# Editing a minibinder against a phage protein

The target is a phage protein with the sequence: MDYGDSVQKVLLRKIRKAEQDLVQLKLDYCRFVFGLTHRARVVSAGVTYVVSSVDVESMANTDDGEFTRPVITGLPADQAGSNAVVLGTDWTLEKTATAIK

The starting minibinder is: SREEVERFERIAEAALRAYEEGGEEDAEEDLNFLVRVLEYAGDEELIEEAIRAAVRVASRSPSFLRLFRRRLSKYRDIVERAIRALQ

A model of the two together, with the target as the first chain:
Amino acid sequence: MDYGDSVQKVLLRKIRKAEQDLVQLKLDYCRFVFGLTHRARVVSAGVTYVVSSVDVESMANTDDGEFTRPVITGLPADQAGSNAVVLGTDWTLEKTATAIK
Amino acid sequence: SREEVERFERIAEAALRAYEEGGEEDAEEDLNFLVRVLEYAGDEELIEEAIRAAVRVASRSPSFLRLFRRRLSKYRDIVERAIRALQ
Repeated sequence: MDYGDSVQKVLLRKIRKAEQDLVQLKLDYCRFVFGLTHRARVVSAGVTYVVSSVDVESMANTDDGEFTRPVITGLPADQAGSNAVVLGTDWTLEKTATAIK
Repeated sequence: SREEVERFERIAEAALRAYEEGGEEDAEEDLNFLVRVLEYAGDEELIEEAIRAAVRVASRSPSFLRLFRRRLSKYRDIVERAIRALQ
């Protein structure tokens, strides 16, 4: 006879949920703090890319309790069908033409 | 803070750009994120300032503003006040 979930099974489920939530929070941090929104555009070595992935595991804590810039992967903005390129952390957010108000 | 209001404005600009390039479905991810970070803010003054900045951006496109109003229905009173202030 099978009674409900075992304590082990409940704990595994909670751990997996916490891990998923942490990844989501780190992605939200990157989107808010570093501007890595959906299909964000960045510049690396003079070339513009559309961000395709953000490696949240690459983020390290700073002395002031924040996080370092993540390693990201981008697709060249002007080359349809190109392979994704790992950009490391040496990228900058492409600024829009909108004036700061 | 002013820096944080500018970050909210940037999210709205990204959502509008996604809308112009790929329509409502592309914009929804950025709008869902906007709602999520408004929930993180917790401070009513910051929420109101952020929404005012976002509405200024969304007002550039009447069709996007309609989507924006729908997706931010949790903040309807603040959104409607911000829209009135622009008119």

All structures and binding effects here come from computation, so experiments might tell a different story.

## D30->E

Q: What happens when D30->E lengthens an acidic side chain on the binder's second helix?

A: Predicted affinity is essentially unchanged. D30 rests against target H38 and hydrogen-bonds to its backbone, whereas E30 forms a salt bridge with target R31. Binder E29 also loses its hydrogen bond to target H38, and binder R10 leaves target L93. Gain and losses may roughly cancel. The starting design remains the incumbent, the best design so far and the basis of the next mutant.

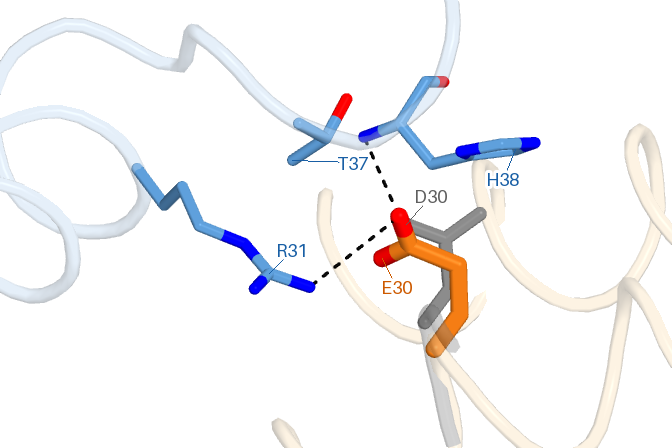
D30->E near target R31, T37 and H38, with the old side chain gray, the new one orange and target residues blue. Here and below, any dashes link polar atoms that lie close in one sampled model; some don't hold up in repeat predictions, and the text doesn't count them.

## I11->Y

Q: How does I11->Y, which places an aromatic ring on the first helix, affect the design?

A: It is predicted to weaken binding greatly. I11 sits against target F32, but the tyrosine mutant cannot be placed reliably on the target. A plausible reading is that this space fits a compact hydrophobic side chain better than a long, polar-tipped ring. I11 stays.

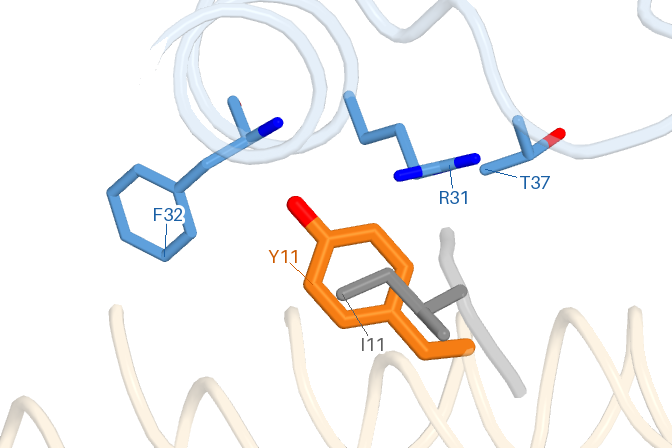
I11->Y beside target R31, F32 and T37.

## E29->L

Q: What follows when E29->L swaps an acid on the second helix for a hydrophobic residue?

A: Predicted affinity increases. E29 both touches target H38 and hydrogen-bonds to it, while leucine keeps only the packing. That hydrogen bond may not have repaid the cost of drawing a charged group partly out of water. This mutant becomes the incumbent.

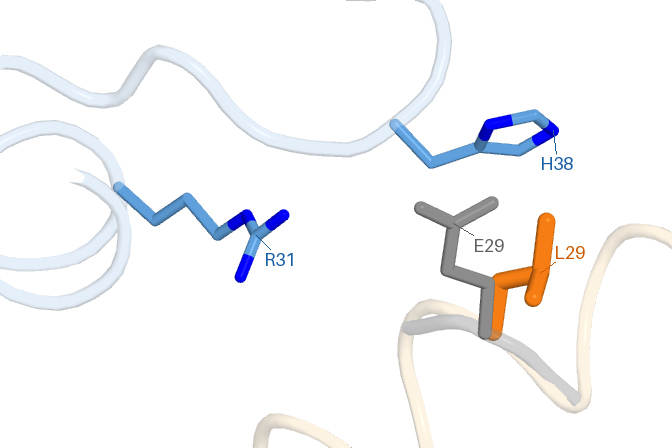
E29->L with target R31 and H38.

## F8->Y

Q: What does the extra hydroxyl of F8->Y do on the first helix?

A: Predicted binding holds about level. Either ring lies against target F32, so the hydroxyl seems to be tolerated without adding much. Binder Y40 picks up a contact with target L25, but the incumbent keeps F8.

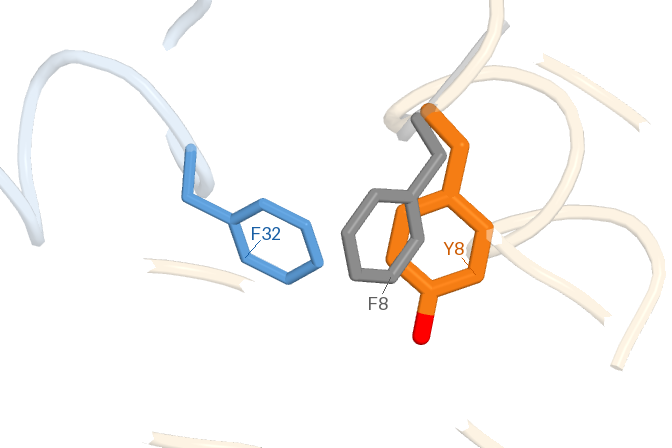
F8->Y next to target F32.

## F8->P + R17->V + D30->N + R36->G

Q: How does the combination F8->P + R17->V + D30->N + R36->G fare?

A: Predicted affinity decreases sharply, and the incumbent stands. No dependable bound arrangement emerges. Beforehand, F8 meets target F32, R17 grazes target T96, D30 bonds to the backbone of target H38, and R36 pairs with target D28. Proline and glycine also tend to destabilize helices, though no single edit can be blamed.

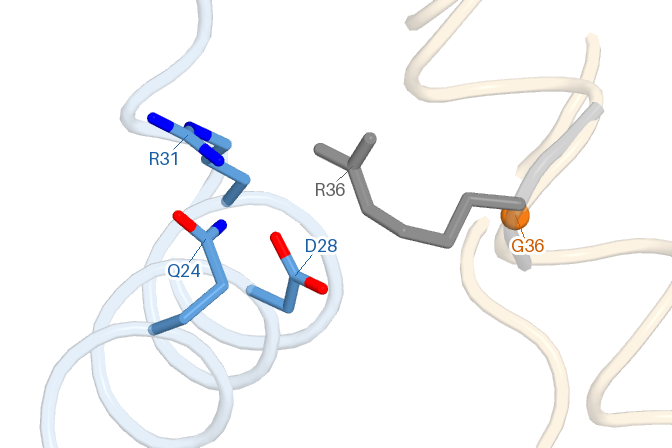
R36->G near target Q24, D28 and R31, with the mutant overlaid on the incumbent's pose.

## D30->Q

Q: What is the effect of D30->Q, which replaces a short acid with a longer, neutral amide?

A: The edit is predicted to weaken binding severely. The hydrogen bond from D30 to the backbone of target H38 disappears, and glutamine only brushes that residue. Glutamate, of similar length, was tolerated earlier while pairing with target R31, so glutamine may suffer from lacking the charge for that alternative. D30 is retained.

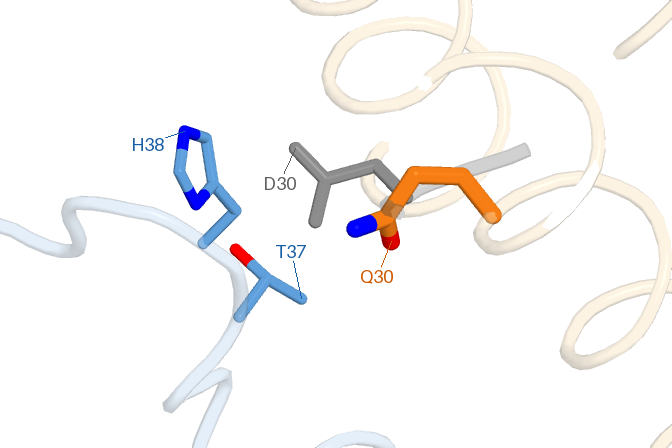
D30->Q alongside target T37 and H38.

## R10->E

Q: Where does R10->E, a charge reversal on the first helix, leave the design?

A: Predicted affinity decreases. R10 hydrogen-bonds to the backbone of target F32 and V33 and lies against target G35 and L93, while E10 makes no lasting contact. This probably reflects glutamate's inability to donate hydrogen bonds to backbone carbonyls. Binder R7 also loses target V33. New contacts from binder D26 to target H38 and binder Y40 to target L25 do not compensate, so R10 stays.

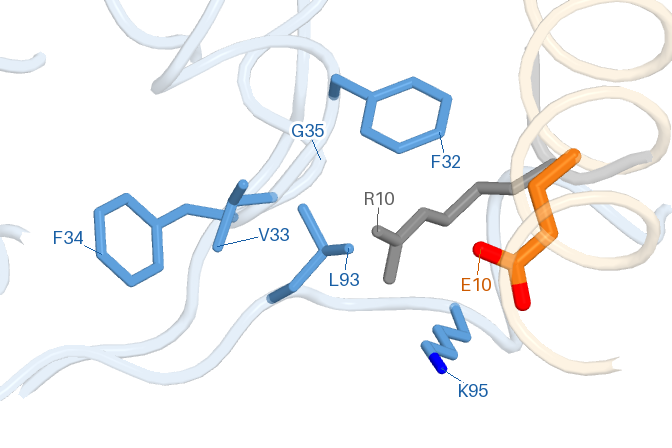
R10->E among target F32, V33, F34, G35, L93 and K95.

## F33->V

Q: What happens when F33->V shrinks a side chain on the binder's second helix?

A: The edit is predicted to strengthen binding. F33 touches target D28, R31 and F32, and valine reaches only R31. Meanwhile, binder D26 settles against target H38 and binder Y40 against target L25. Removing the ring may let the helix seat better, which suggests that a residue's own contacts are an incomplete guide to its worth. The new incumbent carries E29->L + F33->V.

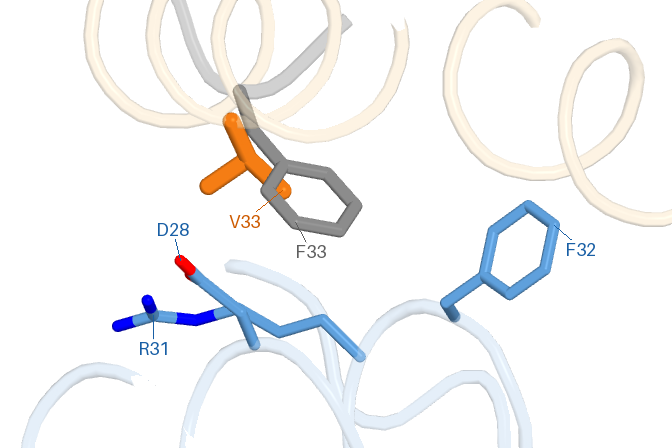
F33->V facing target D28, R31 and F32.

## R7->E + R10->E + D30->Y + R36->D

Q: What comes of making R7->E + R10->E + D30->Y + R36->D together?

A: Predicted affinity decreases steeply, and the mutant is set aside. Its position on the target is uncertain. In the incumbent, R7 and R10 engage target F32 and V33, D30 holds target H38, and R36 pairs with target D28. An acid at binder position 36 could repel that aspartate, but the edits' effects cannot be separated.

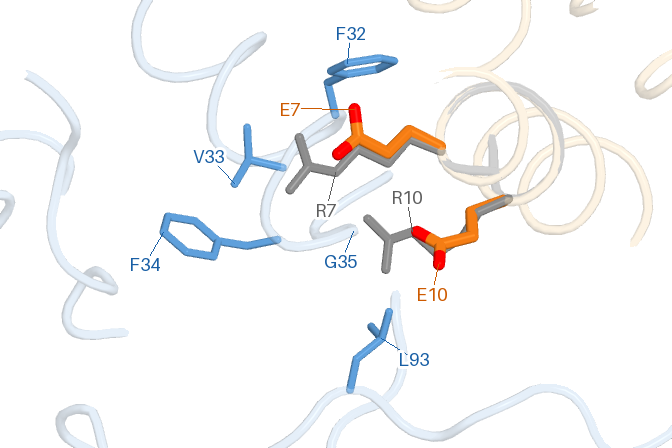
R10->E and R7->E near target F32, V33, F34, G35 and L93, superimposed on the incumbent's pose.

## R7->M

Q: How does the design respond to R7->M, which keeps a long side chain on the first helix but removes its charge?

A: Binding is predicted to weaken markedly. R7 spans target F32 and V33, whereas methionine touches only F32. Binder R36 gains packing against target D28, to no net benefit. Arginine's reach or charge may matter, although so modest a contact change does not fully explain the drop. The incumbent keeps R7.

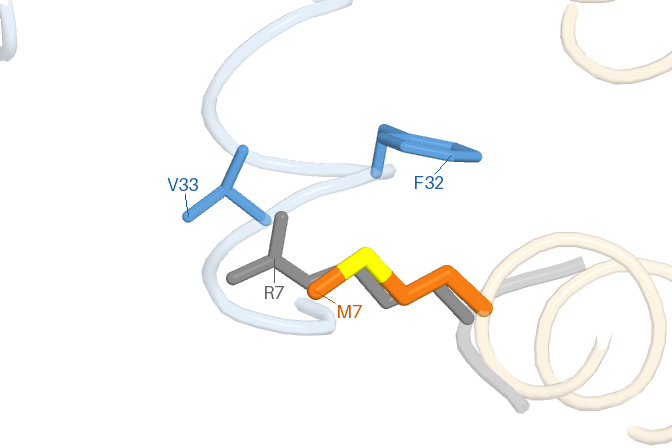
R7->M beside target F32 and V33.

## E3->R + D26->E + L29->E + A50->M

Q: What results from E3->R + D26->E + L29->E + A50->M, spread over three helices?

A: Together they are predicted to strengthen binding. E26 gives up the salt bridge that D26 made with target R39, but stays against target H38 and adds a hydrogen bond to it. The restored E29 also touches and hydrogen-bonds to that histidine, and forms a salt bridge with target R31. On the third helix, M50 reaches target F32, where alanine had no stable contact. Binder position 3 makes no consistent contact either way.

Elsewhere, binder I11 gains target T37, while binder F8 largely withdraws from target F32. No edit can take sole credit, so this does not show that glutamate now beats leucine at position 29. All four edits pass into the incumbent.

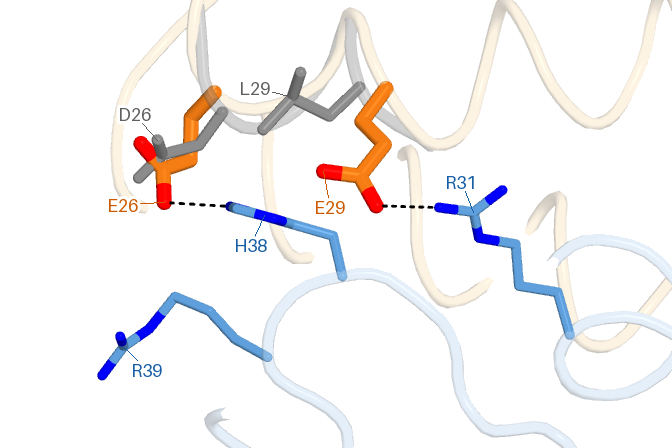
D26->E and L29->E with target R31, H38 and R39.

## D30->Y

Q: What does D30->Y do when made alone?

A: It brings a large decrease in predicted affinity. Tyrosine preserves the packing and backbone hydrogen bond with target H38, and adds target T37. However, binder A14 loses target T37, binder R10 loses target G35, and binder E26 loses its hydrogen bond to target H38. The ring may crowd the interface, and the missing charge may also count. D30 remains.

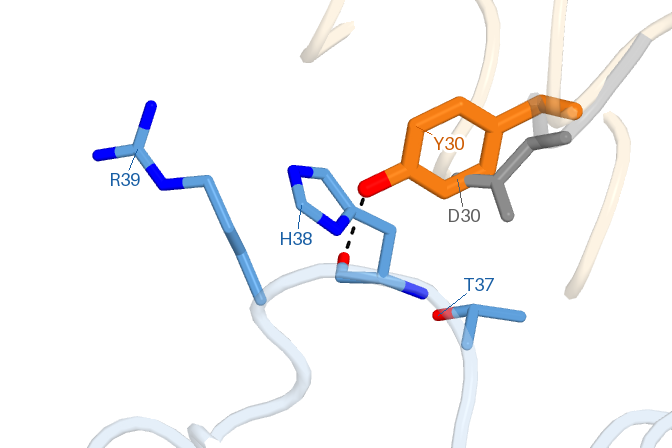
D30->Y near target T37, H38 and R39.

## A12->M + E29->I + D30->E + V33->W

Q: How does A12->M + E29->I + D30->E + V33->W compare with the incumbent?

A: This mutant is predicted to weaken binding substantially and is dropped. I29 still touches target H38 but forfeits the hydrogen bond to it and the salt bridge to target R31. E30 keeps aspartate's contacts and adds target T37, W33 meets target R31 as valine did, and binder position 12 still has no steady partner.

Binder R36 gains target Q24, but binder I11 and E26 lose packing against target T37 and H38, respectively. Tryptophan's bulk and the lost polar contacts are both possible causes.

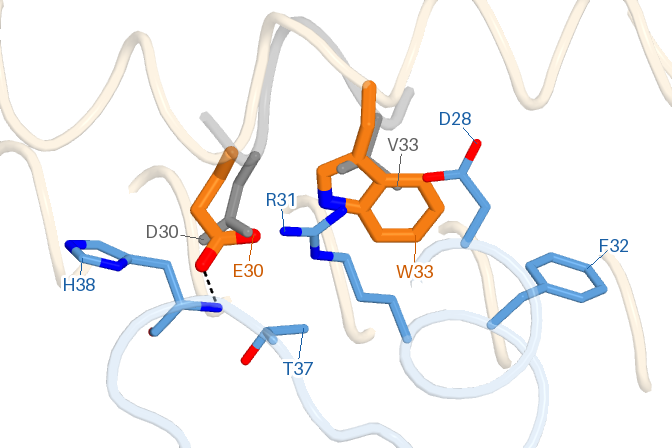
D30->E and V33->W amid target D28, R31, F32, T37 and H38.

## F8->E

Q: What changes when F8->E exchanges a first-helix ring for an acid?

A: Predicted affinity decreases, so F8 stays. Both side chains only skim target F32, and their direct contacts do not explain the result. Binder I11 does lose target T37, hinting that an aromatic residue at position 8 helps hold the helix in place.

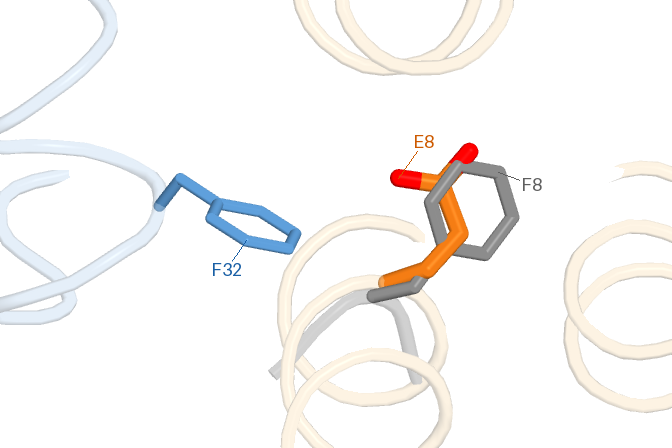
F8->E with target F32.

## V33->Y

Q: What is the outcome of V33->Y, which puts a hydroxyl-bearing ring on the binder's second helix?

A: The edit is predicted to weaken binding by a wide margin. Tyrosine keeps valine's contact with target R31, adds target D28, and hydrogen-bonds to the backbone of target D28 and F32. Yet the binder shifts: its D30 gains a salt bridge to target R31, while its R10 loses target G35 and the backbone bonds to target F32 and V33. Bulk here seems to cost contacts elsewhere, as with phenylalanine. Valine is kept.

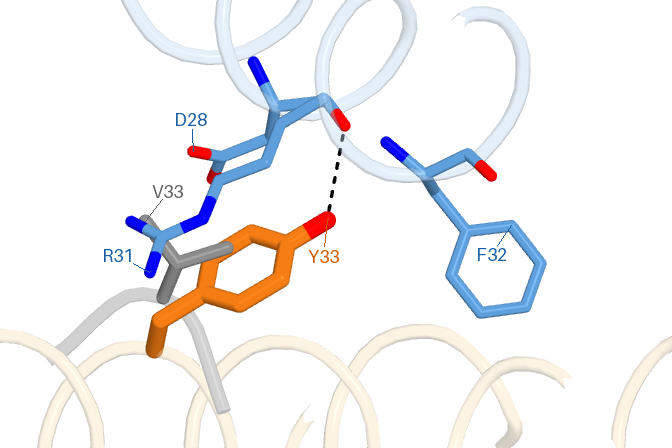
V33->Y opposite target D28, R31 and F32.

## R7->I

Q: How does R7->I, with its branched hydrophobic side chain, play out?

A: Predicted affinity decreases greatly. Like methionine, isoleucine keeps target F32 but misses target V33. Binder R10 also loses its backbone bonds to both, along with its contact with target G35. Extra packing of binder E29 against target R31, and of binder R36 against target Q24 and D28, does not make up for this. Hydrophobicity alone appears insufficient here, and R7 remains.

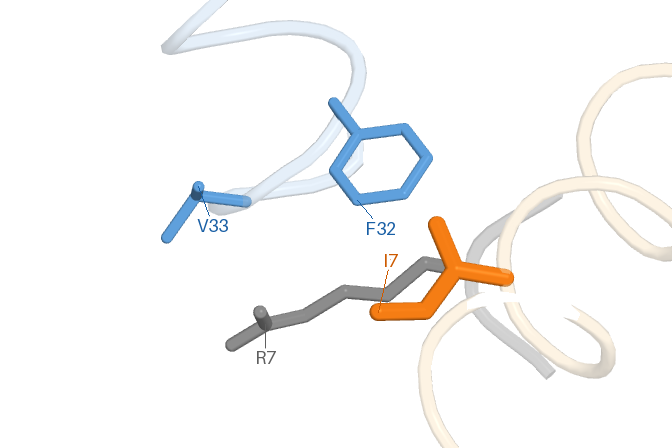
R7->I next to target F32 and V33.

## R17->P + E29->Y + V33->D + R36->Y

Q: What happens with R17->P + E29->Y + V33->D + R36->Y in the binder?

A: Binding is predicted to weaken drastically, leaving the incumbent in place. The mutant yields no trustworthy complex, so only the old contacts offer clues. R17 hardly meets target T96, but E29 and R36 form salt bridges with target R31 and D28, respectively, and binder V33 leans on that same arginine. Losing those contacts or putting proline in the first helix could each contribute.

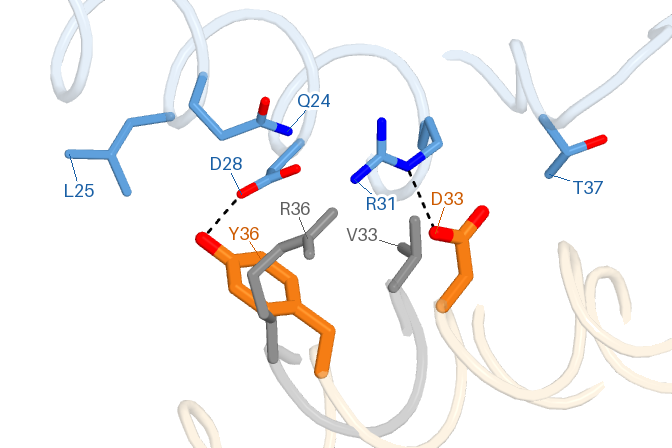
R36->Y and V33->D near target Q24, L25, D28, R31 and T37, overlaid on the incumbent's pose.

## R36->S

Q: What does R36->S, a change to a small polar residue on the second helix, bring?

A: Predicted affinity decreases. R36 forms a salt bridge with target D28 while sitting near the like charge of target R31. Serine removes that possible repulsion but scarcely reaches the aspartate, suggesting that the bridge is worth more than the repulsion costs. R36 is retained.

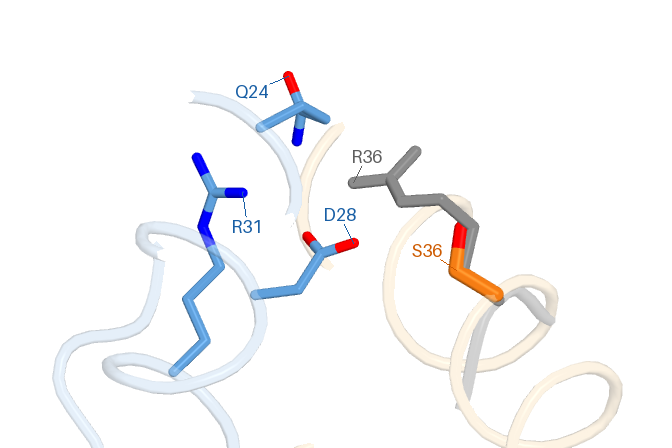
R36->S beside target Q24, D28 and R31.

## The final design and what the target wants

The best design overall is: SRREVERFERIAEAALRAYEEGGEEEAEEDLNVLVRVLEYAGDEELIEEMIRAAVRVASRSPSFLRLFRRRLSKYRDIVERAIRALQ

It carries E3->R + D26->E + F33->V + A50->M, with position 29 back at its original glutamate. Its predicted affinity is far higher than that of the start, and its interface is modelled with confidence.

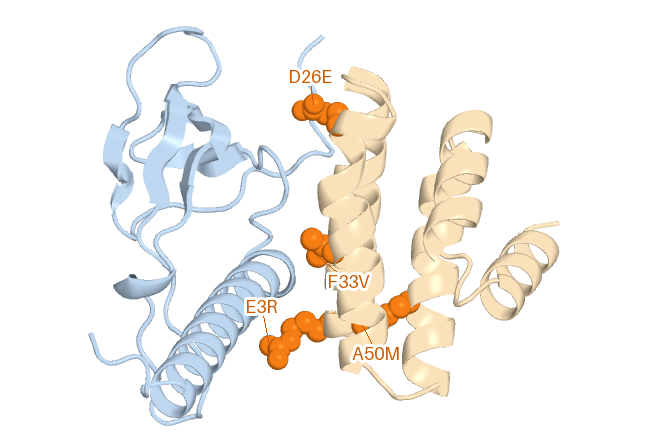
The whole final complex, with the target pale blue, the binder pale orange and side chains that differ from the start as orange spheres.

The predictions favor a binder that surrounds target F32, here with binder E4, R7, I11, V37 and M50. On the first helix, they favor arginine at position 7 to span target F32 and V33, and arginine at 10 to hydrogen-bond to the backbone of those residues. A compact hydrophobic side chain suits position 11, which joins binder A14 against target T37, and an aromatic one suits position 8.

On the second helix, the favored design gathers acids at positions 26, 29 and 30 around target H38. Position 30 appears to need an acid, with aspartate retained and glutamate tolerated in the starting design. Position 29 is less strict, since leucine also serves there. Binder position 33 does best with small, hydrophobic valine against target R31, while binder R36 and Y40 supply a salt bridge and a hydrogen bond to target D28. The separate merits of binder R3, E26 and M50 remain untested.

The predictions argue against large rings at binder positions 11, 30 and 33, glutamine at 30, an acid at 8, and giving up the arginines at 7, 10 and 36. Helical proline and glycine also look risky, though they appear only alongside other edits. Above all, the predictions favor side chains that fit without disturbing their neighbors' hold on the target.